Variants of a nanobody against (R)-2-hydroxyglutarate dehydrogenase

The target was (R)-2-hydroxyglutarate dehydrogenase (hgdH) from Acidaminococcus fermentans.

Target sequence: MKVLCYGVRDVELPIFEACNKEFGYDIKCVPDYLNTKETAEMAAGFDAVILRGNCFANKQNLDIYKKLGVKYILTRTAGTDHIDKEYAKELGFPMAFVPRYSPNAIAELAVTQAMMLLRHTAYTTSRTAKKNFKVDAFMFSKEVRNCTVGVVGLGRIGRVAAQIFHGMGATVIGEDVFEIKGIEDYCTQVSLDEVLEKSDIITIHAPYIKENGAVVTRDFLKKMKDGAILVNCARGQLVDTEAVIEAVESGKLGGYGCDVLDGEASVFGKDLEGQKLENPLFEKLVDLYPRVLITPHLGSYTDEAVKNMVEVSYQNLKDLAETGDCPNKIK

Starting nanobody, numbered sequentially along the chain: QLQLVESGGGLVQPGGSLRLSCAASGFKFSIYMMAWVRQPHGKGLEYIATIRYSGTQTWYSDSVKGRFTISRDNAKNTLYLQMNSLKPEDTAMYYCARYVRTEEGYTYDYKGQGTQVTVSS

Folding the sequences together gives this model.
Amino acid sequence: MKVLCYGVRDVELPIFEACNKEFGYDIKCVPDYLNTKETAEMAAGFDAVILRGNCFANKQNLDIYKKLGVKYILTRTAGTDHIDKEYAKELGFPMAFVPRYSPNAIAELAVTQAMMLLRHTAYTTSRTAKKNFKVDAFMFSKEVRNCTVGVVGLGRIGRVAAQIFHGMGATVIGEDVFEIKGIEDYCTQVSLDEVLEKSDIITIHAPYIKENGAVVTRDFLKKMKDGAILVNCARGQLVDTEAVIEAVESGKLGGYGCDVLDGEASVFGKDLEGQKLENPLFEKLVDLYPRVLITPHLGSYTDEAVKNMVEVSYQNLKDLAETGDCPNKIK
Amino acid sequence: QLQLVESGGGLVQPGGSLRLSCAASGFKFSIYMMAWVRQPHGKGLEYIATIRYSGTQTWYSDSVKGRFTISRDNAKNTLYLQMNSLKPEDTAMYYCARYVRTEEGYTYDYKGQGTQVTVSS
Repeated sequence: MKVLCYGVRDVELPIFEACNKEFGYDIKCVPDYLNTKETAEMAAGFDAVILRGNCFANKQNLDIYKKLGVKYILTRTAGTDHIDKEYAKELGFPMAFVPRYSPNAIAELAVTQAMMLLRHTAYTTSRTAKKNFKVDAFMFSKEVRNCTVGVVGLGRIGRVAAQIFHGMGATVIGEDVFEIKGIEDYCTQVSLDEVLEKSDIITIHAPYIKENGAVVTRDFLKKMKDGAILVNCARGQLVDTEAVIEAVESGKLGGYGCDVLDGEASVFGKDLEGQKLENPLFEKLVDLYPRVLITPHLGSYTDEAVKNMVEVSYQNLKDLAETGDCPNKIK
Repeated sequence: QLQLVESGGGLVQPGGSLRLSCAASGFKFSIYMMAWVRQPHGKGLEYIATIRYSGTQTWYSDSVKGRFTISRDNAKNTLYLQMNSLKPEDTAMYYCARYVRTEEGYTYDYKGQGTQVTVSS
């Protein structure tokens, strides 16, 4: 089985090769994305393709794939909107995706941002990077074992975050719109009001429900403990950005960390050094460093997340080729 | 066998009130987020309200906020919608729906047969 893998970065190549040991595919990895006729024609002589989100399996590229004899379309993404699914089905392409690949990657980044804010490491290391080794009162910290950590959203990622903070010695409480069973050893499920009232650190791991709107509102922030830390590595729309800026400026929040922003496409992935940002709220957030920490949507950019994307894609292809079906088939 | 059975619809004058009920069976009602949705004749489904598994937090669409109240009684496995200050545009088939968690968020996996609400003078 010959497989063309698009959008592969150099650091990912060893992972693609190592994962292939159990499958034995004839793989070719290219840095190019499926976005032009020329990159679609790269699939000549291949049986299957593995796409990324910047690959566009539109009608024109799907026609090229059909002419070239490509049989299977895999994507190592949870989103599938980059594929014209109806047209691909008309052409007879079986398709599969990766619905999840690493709750640990996201949870770890959230814990990292929380701990950097709690222990003042961004403040401290930015000073030592300029050869200032003086210790001052702003570096004095509470140990996490003396904190209550509130987890909003107790799905797979939130439960991993809860387990990590529990393992660090924190008291962990959590909230979810569902009652969650099997968490009692590391997390007490409580109401949202109790999370707000008791937590020194709150980390957001809820999905965004458009009908419910933002979770972190001015009222949410008002109910938080003075000087508490807030982290959002879930979805940017969960947080009212203006409200968070106001809370950091007033000292209501001791710190804010995020891996996502509502409207992040205007800044993430771009080098804007020396430029004023178009979105004035993002300009204010950047100016609040080191009380505000922003990572540019890095939650799944890890060895294990990439390994899982690749392994699941290889297994999806095996299942489709052997049986015509797989658990992750695009319907 | 999972069931959601809506009741309490009917004909009411503008400005009037109705209370809808949804009897749940065949699943553990008390652990699920639940919703009311409606379908005006010849139109798509419209979100009305959601309620946390415990009943302690609720959300409303802008079209009903302040007029409708969602509630639940977990001991009776029943979901409610109190509808006040009804308007002709509230005329629709009303459905009780169960949310489930997906990897990408939440979605409805089951809705009942519905109960008709008609608001006219």

All structures and binding effects described here were predicted by computation, and none was measured.

In step 1, the binder received Met33→Leu and Tyr99→Leu, and its predicted hold on the target was stronger. Leu33 lay against target Val177 and Phe178, as methionine had, while position 99 only grazed Phe178 with either side chain. These unchanged contacts did not explain the gain or single out either mutation. Both entered the parent sequence, the best design so far and the basis for the next comparison.

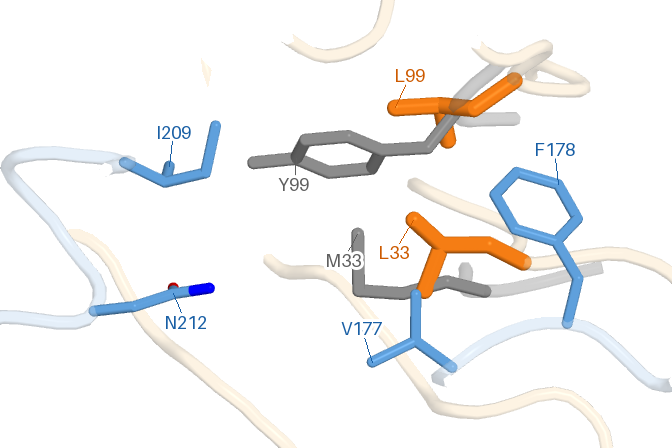
Met33→Leu and Tyr99→Leu with target Val177, Phe178, Ile209 and Asn212 (old side chains gray, new ones orange, target residues blue). Each close-up shows one of several predicted models, with close polar atoms joined by dashes; a bond that most other predictions lack is treated as absent in the text.

Step 2 combined Gln57→Phe and Arg101→Thr, for which computed binding was far weaker. Gln57 had only brushed target Glu175, whereas Arg101 had rested on target Gly155 and formed a salt bridge with Asp176. Losing that charge pair was a plausible cause, but the variant could not be placed reliably, and both mutations were discarded.

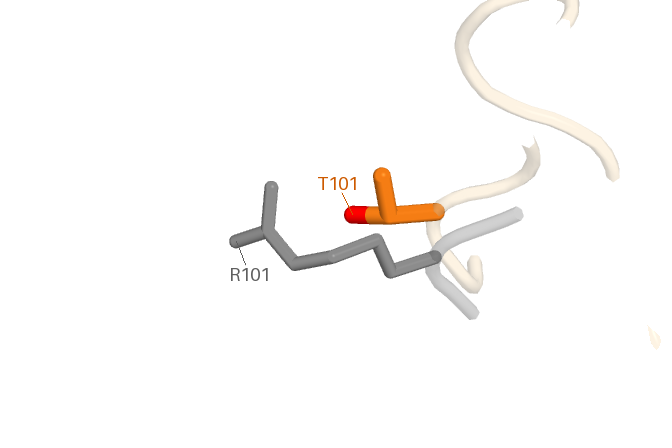
Arg101→Thr, with the parent overlaid on the variant's pose and no target residue near enough to draw.

Introduced into the parent sequence in step 3, Trp59→Tyr and Leu99→Tyr greatly loosened predicted binding and were rejected. Trp59 had covered target Val177 and Asn212, which a smaller ring might do less well. No dependable model emerged, however, and the return of tyrosine to position 99 may also have contributed.

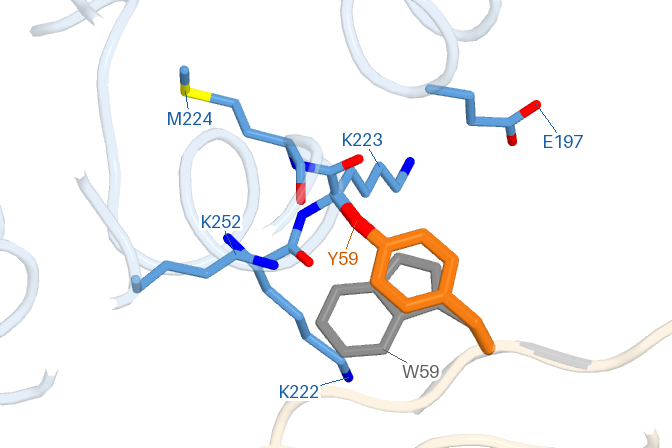
Trp59→Tyr, with the parent overlaid on the variant's pose, near target Glu197, Lys222 and Lys223.

With Glu104→Phe in step 4, the binder was expected to bind about as tightly as before. Glutamate had skimmed target Ala78 and Pro207, while phenylalanine settled against Ala78 and Tyr101. Among other shifts, binder Arg101 gained a hydrogen bond to the backbone of target His205, and binder Glu103 lost its packing against target Pro99. The added nonpolar contact brought no net benefit, and Glu104 stayed.

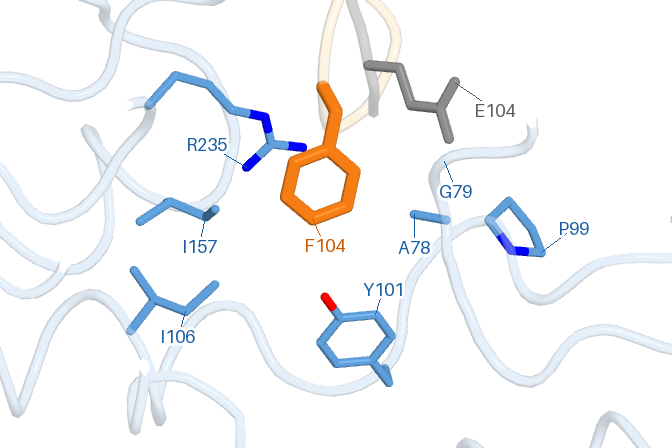
Glu104→Phe with target Ala78, Gly79, Pro99 and Tyr101.

Step 5 tested Leu33→Ile and Leu99→Tyr, and modelled binding deteriorated sharply. No trustworthy pose was found. Isoleucine branches closer to the backbone than leucine and may have fitted target Val177 and Phe178 poorly, although Leu99→Tyr, shared with step 3, was also suspect. Both leucines were retained.

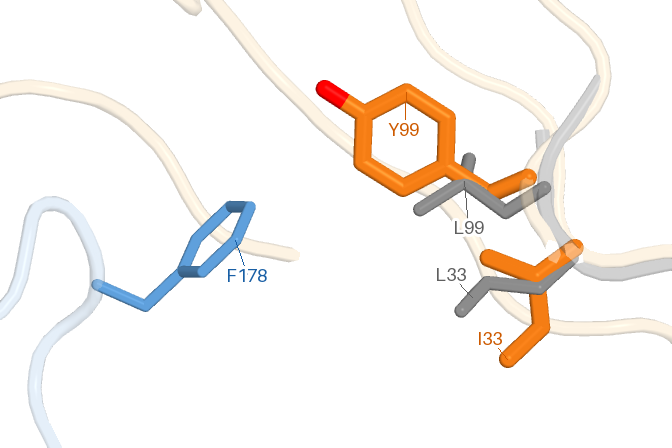
Leu33→Ile and Leu99→Tyr, with the parent overlaid on the variant's pose, near target Phe178.

In step 6, Arg52→Ser and Gln57→Arg raised predicted affinity substantially. Arg52 had formed a salt bridge with target Glu175, touched Val177 and hydrogen-bonded to the Asp176 backbone. Ser52 kept only the Val177 contact, while Arg57 took over the salt bridge and lay along target Glu175 and Leu192. Position 57 may offer arginine a better approach to that carboxylate, with nonpolar support from Leu192. Neither mutation was tested alone, and both were carried forward.

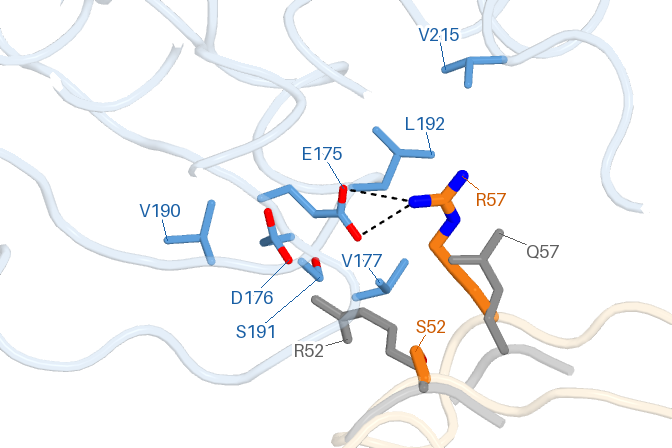
Arg52→Ser and Gln57→Arg with target Glu175, Asp176, Val177 and Leu192.

In the Arg101→Gln variant of step 7, the binder's predicted hold was far weaker. Arginine had contacted target Gly155 and Phe178 and paired with Asp176, and without it the binding geometry was uncertain. Glutamine is shorter and uncharged, so this single mutation suggested that the site needed arginine's reach, its charge or both, consistent with step 2. Arg101 was kept.

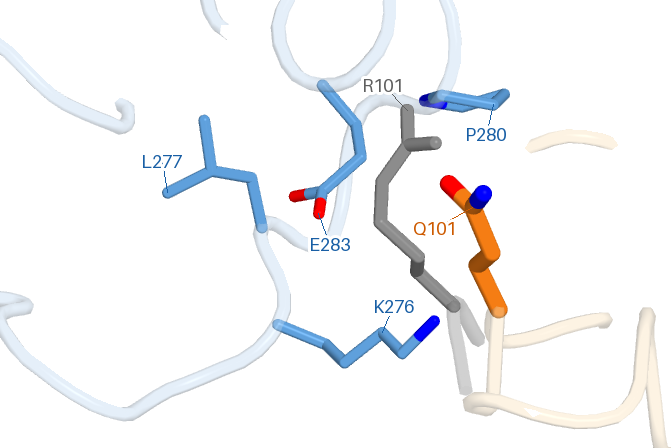
Arg101→Gln, with the parent overlaid on the variant's pose, near target Lys276, Leu277, Pro280 and Glu283.

For Ile31→Tyr and Gly105→Met in step 8, computed binding was essentially unaltered. Tyr31 preserved isoleucine's packing and backbone hydrogen bond with target Glu179 and also reached Lys181. Met105, like glycine, stayed at the fringe of target Pro207 and Ile209. Elsewhere, binder Tyr53 gained contact with target Gln189, while binder Glu103 lost its salt bridge to target Arg156. Both positions appeared to tolerate bulk, but neither mutation was adopted.

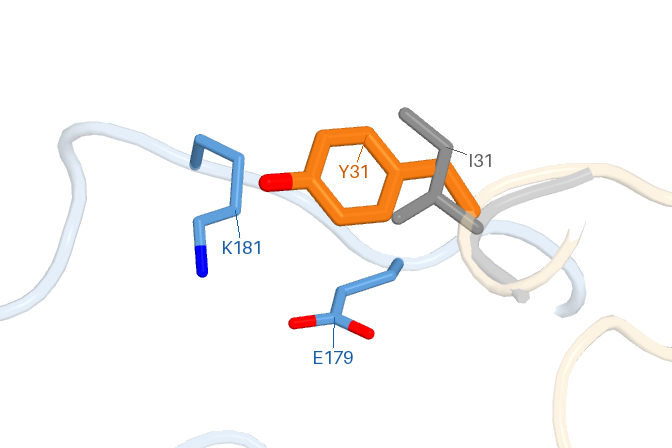
Ile31→Tyr with target Glu179 and Lys181.

Built into the parent sequence in step 9, Ile31→Ala, Tyr53→Asn and Tyr106→Ile severely loosened predicted binding. The binder took a different pose, in which positions 31 and 53 made no persistent contact, losing their backbone hydrogen bonds to target Glu179 and Val177. Tyr106 had spanned target Val177, Phe178, Pro207 and Ile209, whereas Ile106 reached only Phe178. The smaller side chains probably gave up too much packing between them, and none was kept.

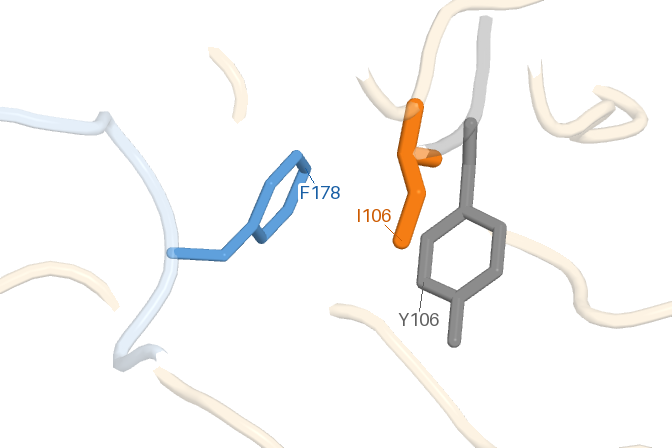
Tyr106→Ile, with the parent overlaid on the variant's pose, near target Phe178.

With Lys28→Asp, Ile31→Ser and Glu103→Ala in step 10, the binder was expected to bind slightly more tightly. Asp28 turned a like-charge approach to target Lys181 into a salt bridge, although it sat near the acidic Glu179. Ser31 kept the backbone hydrogen bond to target Glu179 and replaced packing there with further hydrogen bonding. Ala103 still touched target Pro99 but gave up salt bridges to Arg100 and Arg156. These opposing effects may explain the small margin. All three mutations joined the parent sequence.

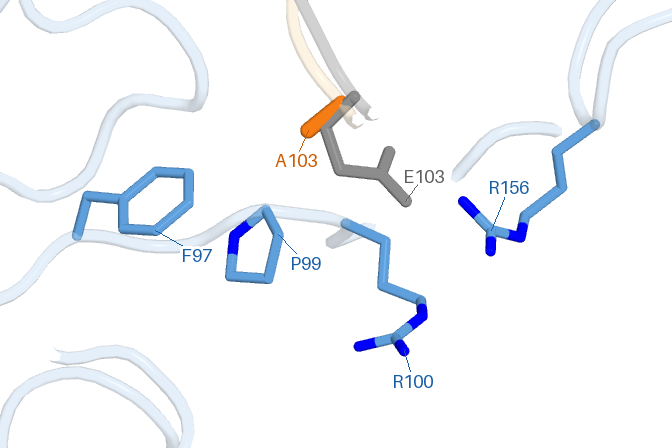
Glu103→Ala with target Phe97, Pro99, Arg100 and Arg156.

Step 11 paired Leu33→Phe with Ala103→Glu, and modelled binding fell far below that of the parent sequence. The complex could not be modelled with confidence. Because earlier parents had accommodated Glu103, crowding of target Val177 and Phe178 by the new ring seemed the likelier cause. The pair was dropped.

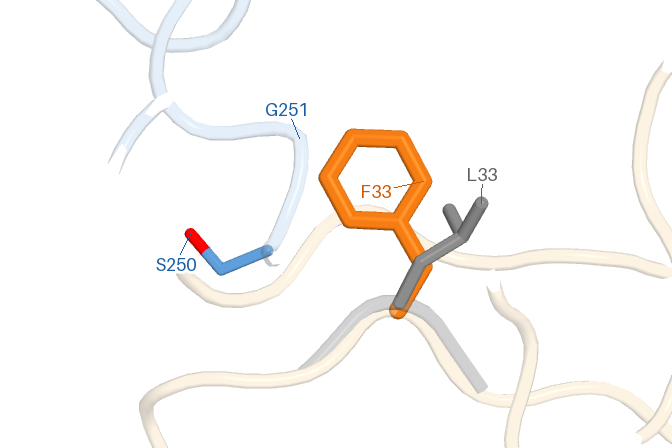
Leu33→Phe, with the parent overlaid on the variant's pose, near target Ser250 and Gly251.

In step 12, Tyr106→Trp alone lowered predicted affinity drastically and left the binder without a reliable placement. Tyrosine had nestled among target Val177, Phe178, Pro207 and Ile209. Taken with the less conclusive isoleucine variant, this suggested that the patch suited tyrosine's particular shape more than hydrophobic bulk in general. Tyr106 remained.

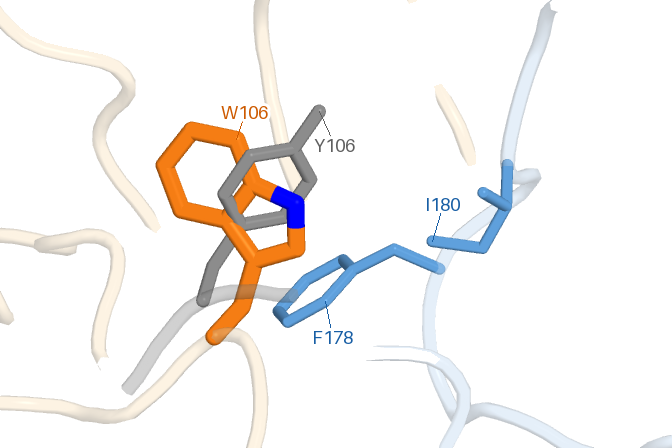
Tyr106→Trp, with the parent overlaid on the variant's pose, near target Phe178 and Ile180.

In the step 13 variant, carrying Ser31→Ile, Arg57→His and Ala103→Glu, the predicted hold on the target was much weaker. His57 touched target Glu175, Val177 and Leu192 but offered Glu175 a hydrogen bond in place of a salt bridge. Ile31 met target Glu179 without hydrogen bonding, binder Asp28 lost its pairing with target Lys181, and binder Tyr32 left target Phe178. Glu103 regained salt bridges to target Arg100 and Arg156, apparently without making up for these losses. The variant was set aside.

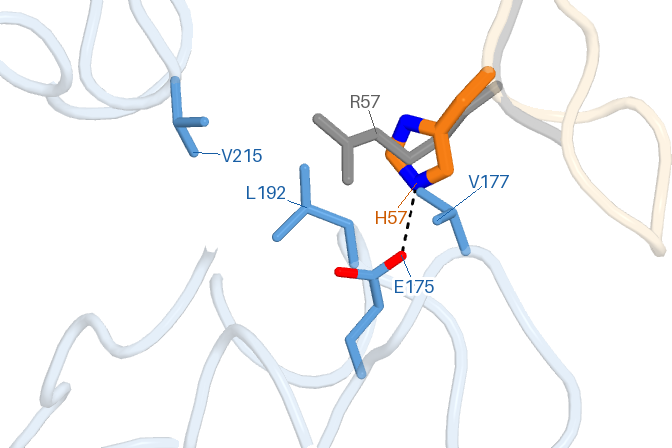
Arg57→His with target Glu175, Val177, Leu192 and Val215.

For Arg101→His and Ala103→Glu in step 14, computed binding was far weaker, and no credible pose resulted. Histidine, short and mostly neutral, probably could not sustain the salt bridge to target Asp176. Although not isolated here, its effect agreed with the threonine and glutamine variants. The parent sequence was unchanged.

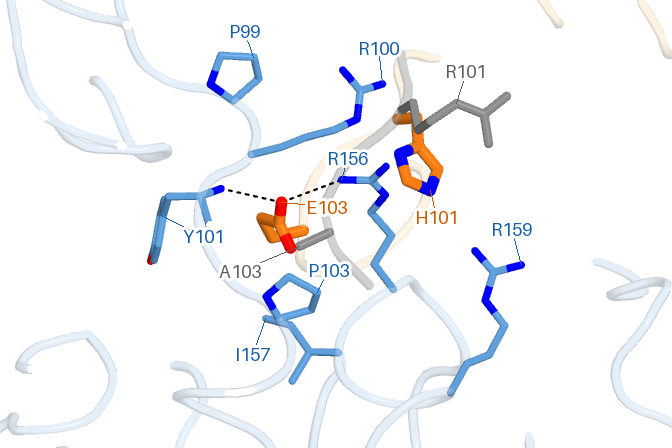
Arg101→His and Ala103→Glu, with the parent overlaid on the variant's pose, near target Pro99, Arg100 and Arg156.

Engineered into the parent sequence in step 15, Arg57→Lys and Val100→Leu greatly loosened predicted binding and were not retained. Arg57 had engaged target Glu175 and Leu192, while binder Val100 had scarcely reached target Phe178. Lysine preserves the charge but lacks arginine's flat, hydrogen-bonding guanidinium group, and the larger Leu100 might have disturbed its loop. With no well-defined pose, the cause stayed unresolved.

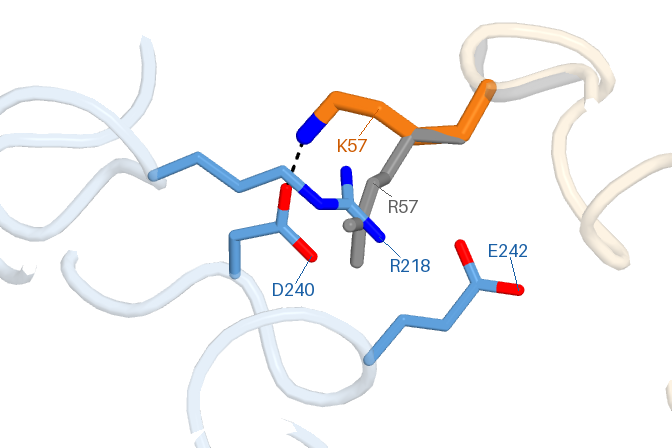
Arg57→Lys, with the parent overlaid on the variant's pose, near target Arg218, Asp240 and Glu242.

The best design overall came from step 10 and carried Lys28→Asp, Ile31→Ser, Met33→Leu, Arg52→Ser, Gln57→Arg, Tyr99→Leu and Glu103→Ala. Its interface was modelled with confidence, and its predicted binding was far better than that of the starting nanobody.

Final sequence: QLQLVESGGGLVQPGGSLRLSCAASGFDFSSYLMAWVRQPHGKGLEYIATISYSGTRTWYSDSVKGRFTISRDNAKNTLYLQMNSLKPEDTAMYYCARLVRTAEGYTYDYKGQGTQVTVSS

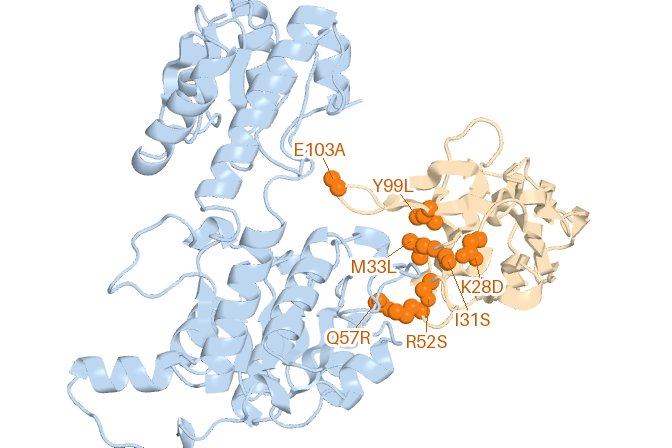
The final complex, with the target pale blue, the binder pale orange and side chains differing from the start as orange spheres.

The predictions favored a binder that surrounded target Val177 and Phe178 with nonpolar and aromatic side chains, supplied by Tyr32, Leu33, Tyr53, Trp59 and Tyr106, and that bonded to the same loop's backbone through positions 31 and 53. They also favored arginine at binder position 101 for target Asp176, and arginine at 57, accompanied by Ser52, for target Glu175. Binder Leu99 was preferred together with Leu33, while Asp28, Ser31 and Ala103 gave a slight advantage as a group. Extra bulk at binder positions 31, 104 and 105 was tolerated without predicted gain. The clearest changes to avoid were replacing Arg101 and enlarging Tyr106 to tryptophan. Combined mutations also argued, less directly, against disturbing binder Leu33, Tyr53, Arg57, Trp59 or Leu99.